The target was an SCP2 domain-containing protein from the Asgard group.

Target sequence: MVKIEARFRNFVAKFGGISKKLLDNLGEKAPDFVRMSLKANLQLDDKKYTLILSPEESNFMDGHDPFTEFKVISDEQFWHDVFDGKYTFFGGYTRNLVEIPNFRPNRYKVFFISGMLAMLQSMKVTF

Starting nanobody, numbered sequentially rather than by an antibody scheme: DVQLQASGGGSVQAGGSLRLSCVASQNIFEYFILGWYRQVPGSQRERVALIKNDRAHYAGSVEGRFTISRDNAKNSIYLQMNNLKPEDSAVYYCRALSEDDYWGQGTQVTVSS

Modelled complex:
């Protein structure tokens, strides 16, 4: 079984590569997501990570960033299911499979991640 | 600190039913993802059923046969297991997951052909 950390690293790599390609080919006509930035503290079971999606730097790092309030808590299987396309990230939230303590002020970050994954999967990107 | 105590396991023939219980040492947790996981020797624990805010989610292999519920007055969650199959044999663990992560000790379920 592929470890979840490897799947997240593939995700950030695919995001960065596709975002650069869209910017290079479409310029100002590229979708808005290629210019957006977000940071999320992820807790998968007892493990803590920081996810960074941005035009200049996308990364998946050990530990939480103390200056980031957007936090996503789940078991590890949740993210495997999302990467497998069994449901979207937001669909997982509505199914009560994930806890997001500060959901409302961060709801657009949730929509962004959820929409990004769905878009990449529609382009047949795998993680 | 929350302590979880799972019980209700046992041996049953295929097609039978069991009801698992998990009692928490403190009041029901509004922000916790509560659930049941199971483990067969040599495998990792797998999700069986989760409940949060009175909404439940089930693994595909148990959907329609198992029902998770909770009773806030008793600080308890339950797993009603119907139409049991030999492949349901495992140690079942209850869990409460939030920023803190609490596990029960487990209860053995054995289903004979």

The structures and binding effects described here, however plausible, were computed rather than measured.

Against the starting design, the first incumbent, L50D with N53K likely lost heavily on binding. In the binder's CDR2, Leu50 had grazed target Asp75 and Leu97, and Asn53 had grazed target Asn96. The variant had no reliable pose. A new carboxylate near Asp75 may have been repelled.

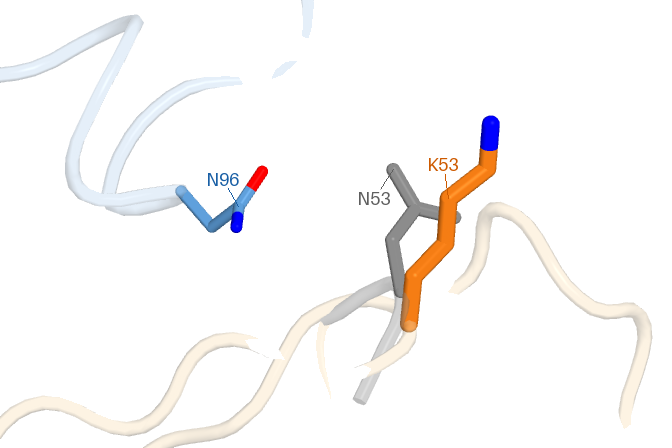
N53K overlaid on the earlier pose near target Asn96, with the old side chain gray, the new one orange and target residues blue. Throughout, dashed lines are the polar contacts of just the one model drawn; the discussion ignores those that don't recur across predictions.

Introduced together, L50P and L97Y were a large predicted setback. The binder's Leu97, in CDR3, had packed against target Ile73 and Ser74 on a strand. Tyrosine may have been too bulky there, or proline may have distorted CDR2, but no dependable pose emerged to tell which.

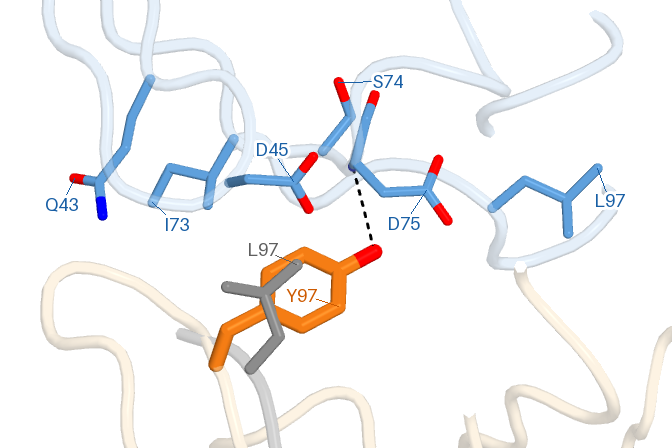
L97Y near target Ile73, Ser74 and Asp75.

The L97Q and D101E variant's affinity was estimated to be far below the incumbent's. Glutamine put a polar group where leucine had met target Ile73. Glutamate kept a negative charge at CDR3 position 101, which had brushed target Asp45 and Asp46. The resulting placement was uncertain.

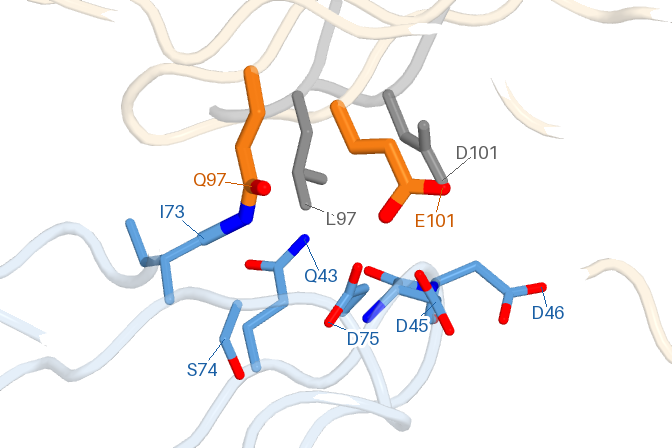
L97Q and D101E with target Asp45, Asp46, Ile73 and Ser74.

In simulations, the I33W and R95Y variant bound much less favorably than the incumbent. Ile33 in the binder's CDR1 had packed on target Val98 and Glu99, while Arg95 in its CDR3 had formed a salt bridge with target Asp45. Tyrosine could not supply that charge, and tryptophan may have crowded the target loop. No credible pose was found.

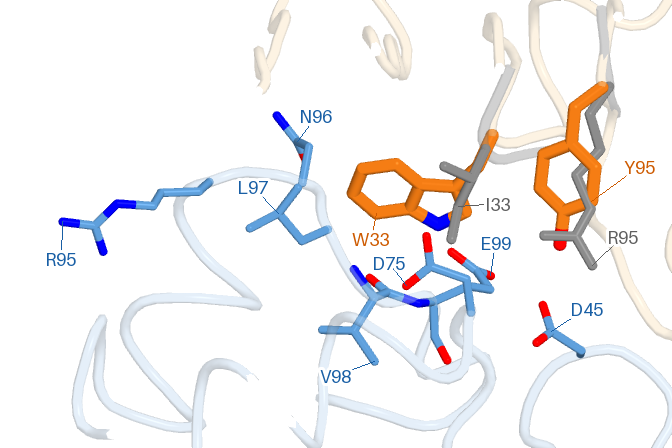
I33W and R95Y overlaid on the earlier pose, near target Asp45, Val98 and Glu99.

With I33L and L97F, the binder was predicted to hold the target far less firmly, and its pose was unresolved. Both positions stayed hydrophobic, which suggested that hydrophobicity alone was not enough. A phenyl ring may have fitted target Ile73 and Ser74 poorly.

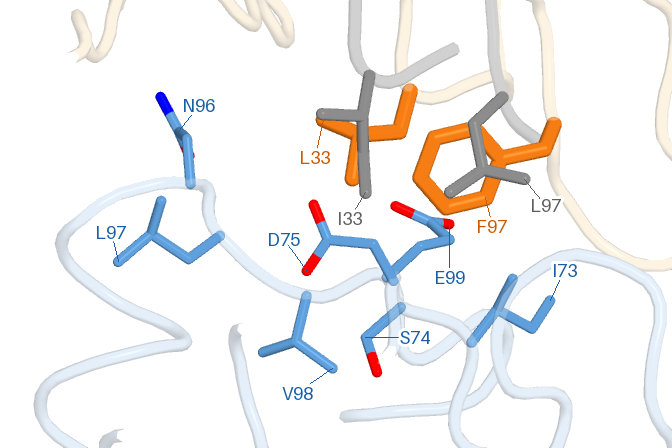
I33L and L97F with target Ile73, Ser74, Val98 and Glu99.

L50M and R55H were modeled next and appeared to impair binding. Methionine kept position 50 nonpolar, while histidine replaced a CDR2 arginine that had rested on target Asn96. Without a trustworthy pose, the contacts did not explain the loss.

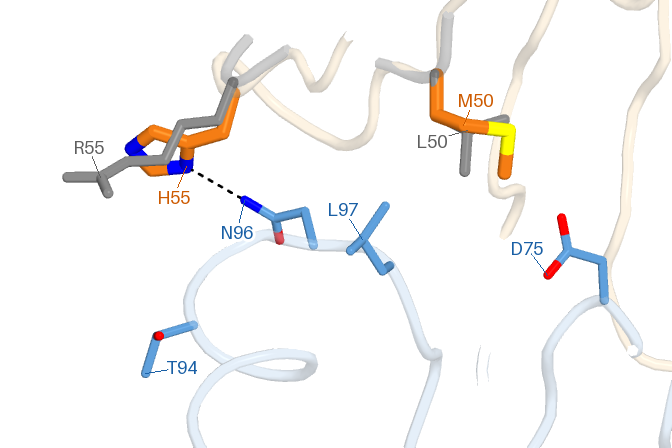
R55H and L50M with target Asp75, Asn96 and Leu97.

Against the incumbent, R55H with L97N likely lost by a wide margin and gave no settled pose. The drop exceeded that of the previous R55H variant, perhaps because small, polar asparagine could not replace leucine's packing on target Ile73.

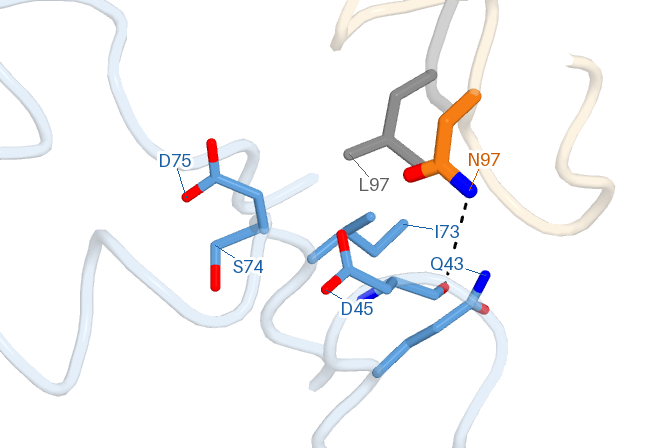
L97N near target Ile73 and Ser74.

Y31G and L97I together were a major setback for predicted binding. Glycine removed a CDR1 ring that had only skimmed target Glu99, and isoleucine moved the branch point of the side chain facing target Ile73. Either loop flexibility or altered shape could have mattered, as the pose was indeterminate.

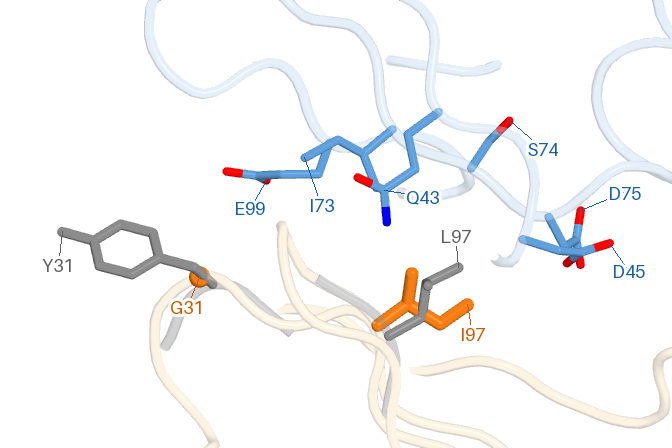
L97I and Y31G with target Ile73, Ser74 and Glu99.

Estimated affinity for the L50W and E99D variant was much lower than the incumbent's. The binder's Glu99, in CDR3, had made a salt bridge with target Lys71, packing with Lys71 and Ile73, and a backbone hydrogen bond with Gln43. Aspartate kept the charge, while tryptophan added considerable bulk near target Asp75 and Leu97. No reliable pose separated their effects.

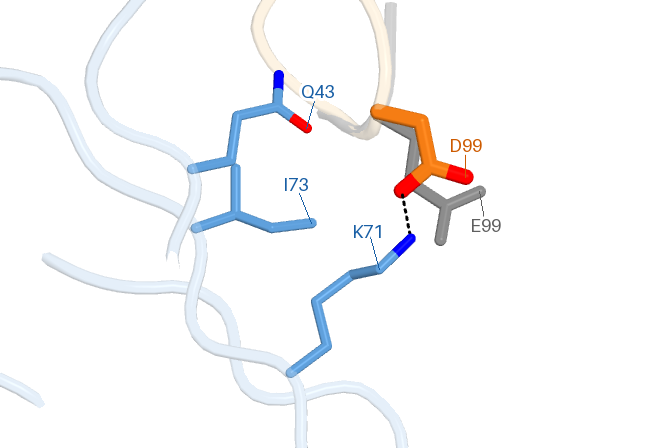
E99D near target Gln43, Lys71 and Ile73.

In the modeled complex, the Y31F and S98G variant bound about as favorably as the incumbent, which was retained. Phe31 skimmed target Glu99 as tyrosine had, and Gly98 in CDR3 preserved serine's backbone hydrogen bond to target Gln43. Neither hydroxyl seemed necessary.

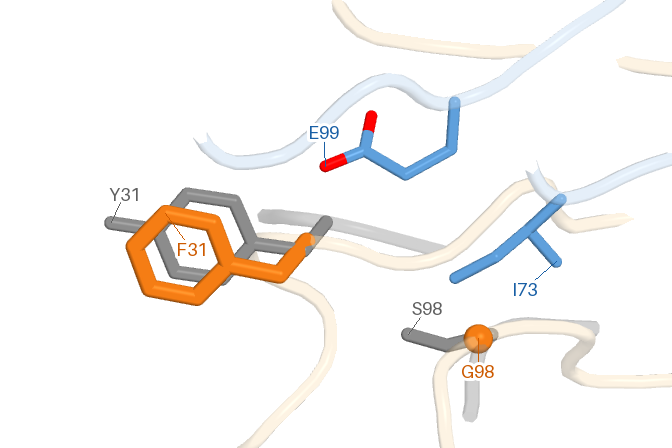
S98G and Y31F with target Ile73 and Glu99.

With R95Y and E99Q, the binder's computed hold on the target was far weaker, and it could not be placed with confidence. The substitutions neutralized the partners of target Asp45 and Lys71, so the loss of both CDR3 salt bridges was a plausible cause.

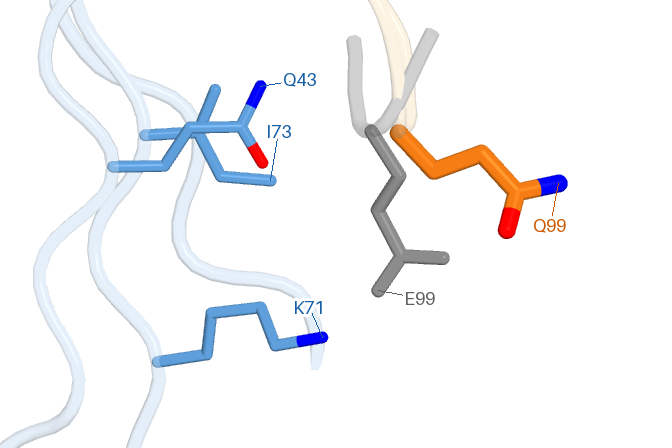
E99Q overlaid on the earlier pose, near target Gln43, Lys71 and Ile73.

Modeling K52L with R95H suggested severely impaired binding, with no dependable pose. Lys52 in CDR2 had formed a salt bridge with target Glu99 and a backbone hydrogen bond with Asn96, packing on both. Leucine and mostly neutral histidine probably left target Glu99 and Asp45 without their countercharges.

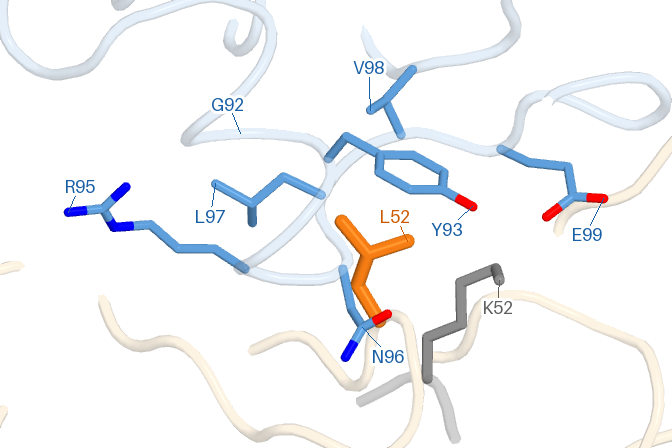
K52L overlaid on the earlier pose, near target Asn96, Val98 and Glu99.

Against the incumbent, Y31H with E99L likely lost substantially. Histidine altered a marginal contact, whereas leucine removed the carboxylate that had paired with target Lys71. The latter seemed the likelier cause, though the pose was too uncertain to confirm it.

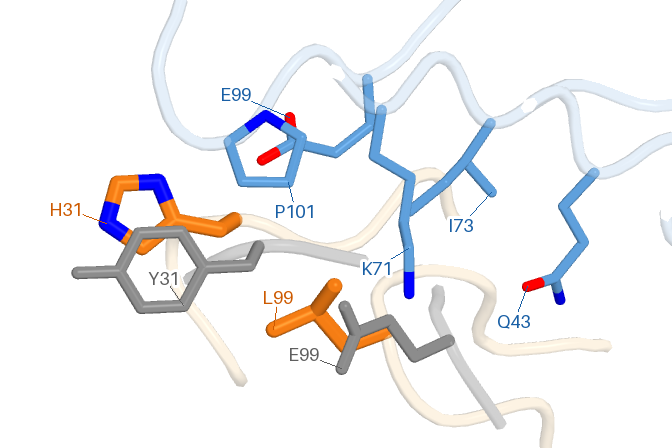
E99L and Y31H with target Lys71, Ile73 and Glu99.

Introducing L97H and S98Y was a steep predicted setback. Two rings replaced neighboring CDR3 side chains, where the loop had lain against target Ile73, Ser74 and Gln43. Crowding was possible, but no credible pose was available to show it.

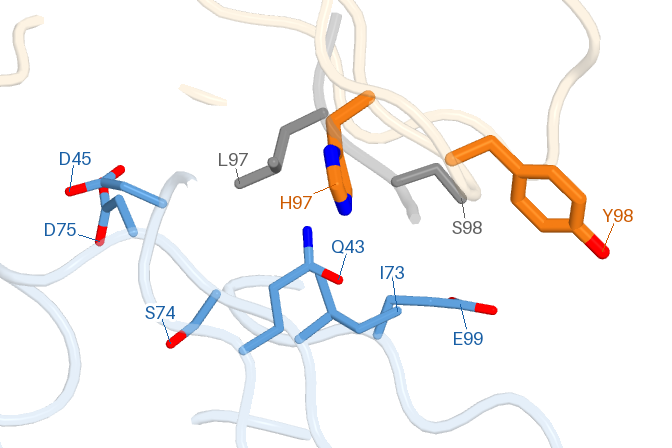
L97H and S98Y overlaid on the earlier pose, near target Gln43, Ile73 and Ser74.

The I33L and E99D variant's affinity was estimated to be lower than the incumbent's. Both substitutions were conservative, reshaping the side chain on target Val98 and shortening the one paired with target Lys71. The placement was unresolved, leaving the decline unexplained.

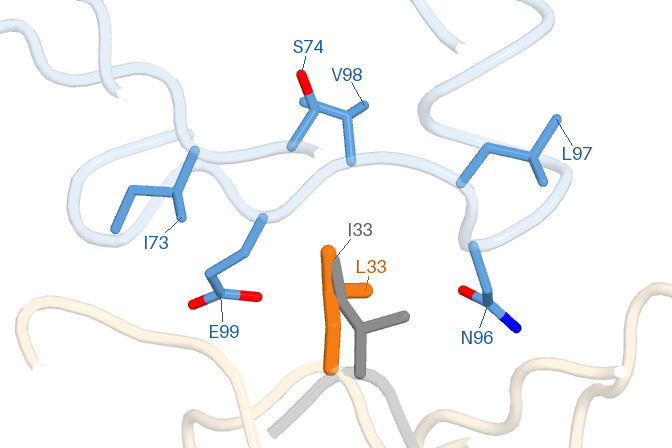
I33L near target Leu97, Val98 and Glu99.

In simulations, the I33V and S98N variant bound far less favorably and lacked a settled pose. Valine offered less surface to target Val98, and asparagine enlarged the residue whose backbone had bonded to target Gln43. Either might have disturbed the fit.

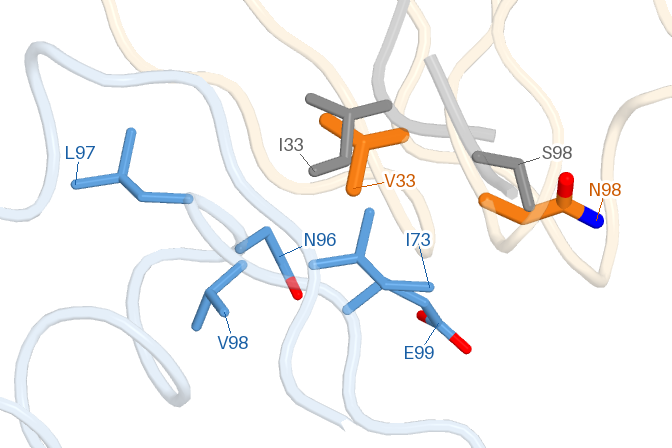
I33V and S98N with target Ile73, Val98 and Glu99.

With F32Y and D100N, the binder was predicted to hold the target more firmly, and this variant became the incumbent. Neither position, in CDR1 and CDR3 respectively, touched the target consistently before or after, so direct contacts did not explain the gain. Altered loop conformation, or less negative charge facing an acidic site, may have contributed.

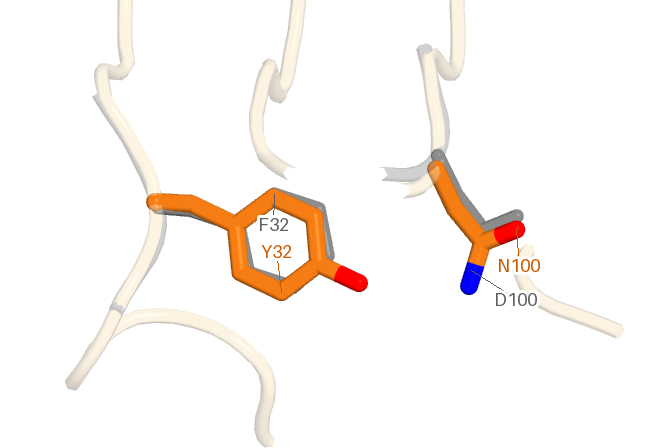
F32Y and D100N, with no target residue close enough to be drawn.

R55G and H57N, modeled on that new incumbent, appeared to enhance binding and were carried forward. The binder's Arg55 had hydrogen-bonded to the backbone of target Thr94 and packed on target Arg95 and Asn96, whereas Gly55 merely brushed Asn96. Asn57 packed on target Leu97 as histidine had. Since the gain came despite lost contacts, the smaller residues may have let CDR2 settle more comfortably.

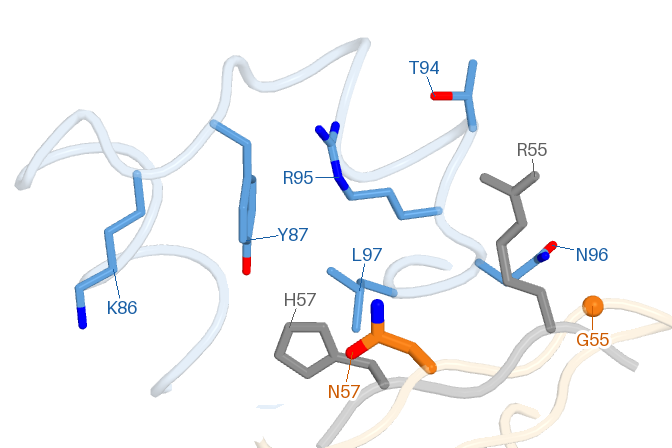
H57N and R55G with target Thr94, Arg95, Asn96 and Leu97.

Against this incumbent, I33L with E99D likely won on binding, and both were kept. Leu33 packed on target Leu97 and Val98, rather than Val98 and Glu99. Asp99 retained the salt bridge with target Lys71 but no longer packed on it, and its backbone hydrogen bond moved from target Gln43 to Lys48. The binder's Ser98 also lost its bond to Gln43, while its Arg47 and Leu50 gained packing on target Leu97 and its Tyr31 on target Pro101. The same pair had fared worse in the starting design, so its benefit apparently depended on the intervening substitutions.

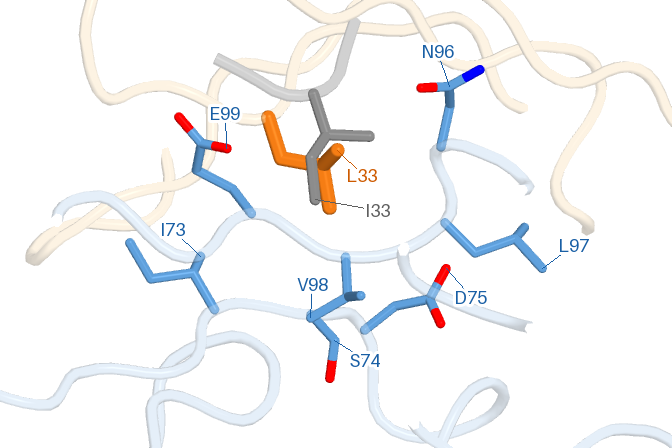
I33L near target Leu97, Val98 and Glu99.

That variant was the best overall, carrying F32Y, I33L, R55G, H57N, E99D and D100N. Its predicted binding was far better than the starting design's, and its interface was modeled with confidence.

Final sequence: DVQLQASGGGSVQAGGSLRLSCVASQNIFEYYLLGWYRQVPGSQRERVALIKNDGANYAGSVEGRFTISRDNAKNSIYLQMNNLKPEDSAVYYCRALSDNDYWGQGTQVTVSS

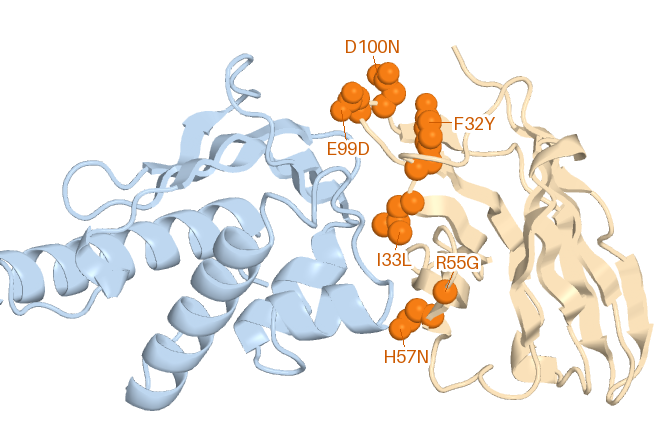
The whole final complex, with the target pale blue, the binder pale orange and side chains that differ from the start as orange spheres.

For this target, the predictions favored hydrophobic packing supported by matched charges. Target Leu97 gathered the binder's Leu33, Arg47, Leu50 and Asn57, with Leu33 also on Val98 and Tyr31 on Pro101. The binder's own Leu97 packed on target Asp45, Ile73 and Ser74. The charges called for arginine at binder position 95 opposite Asp45, lysine at 52 opposite target Glu99, and an acid at 99 opposite Lys71. Framework Arg47 and Tyr37 engaged target Asp75 through a salt bridge and a hydrogen bond. Small CDR2 residues suited the neighboring target loop, where the binder's Ala56 made a backbone hydrogen bond to Asn96 and its Asn57 bonded to the backbone of target Arg95.

The predictions disfavored variants that neutralized binder positions 52, 95 or 99, replaced leucine at 50 or 97, put tryptophan or valine at 33, or enlarged position 98. Every substitution came paired, so none was individually shown to help or harm. The binder's Asp101 remained close to the like-charged target Asp45 and Asp46, and a neutral residue there was untested.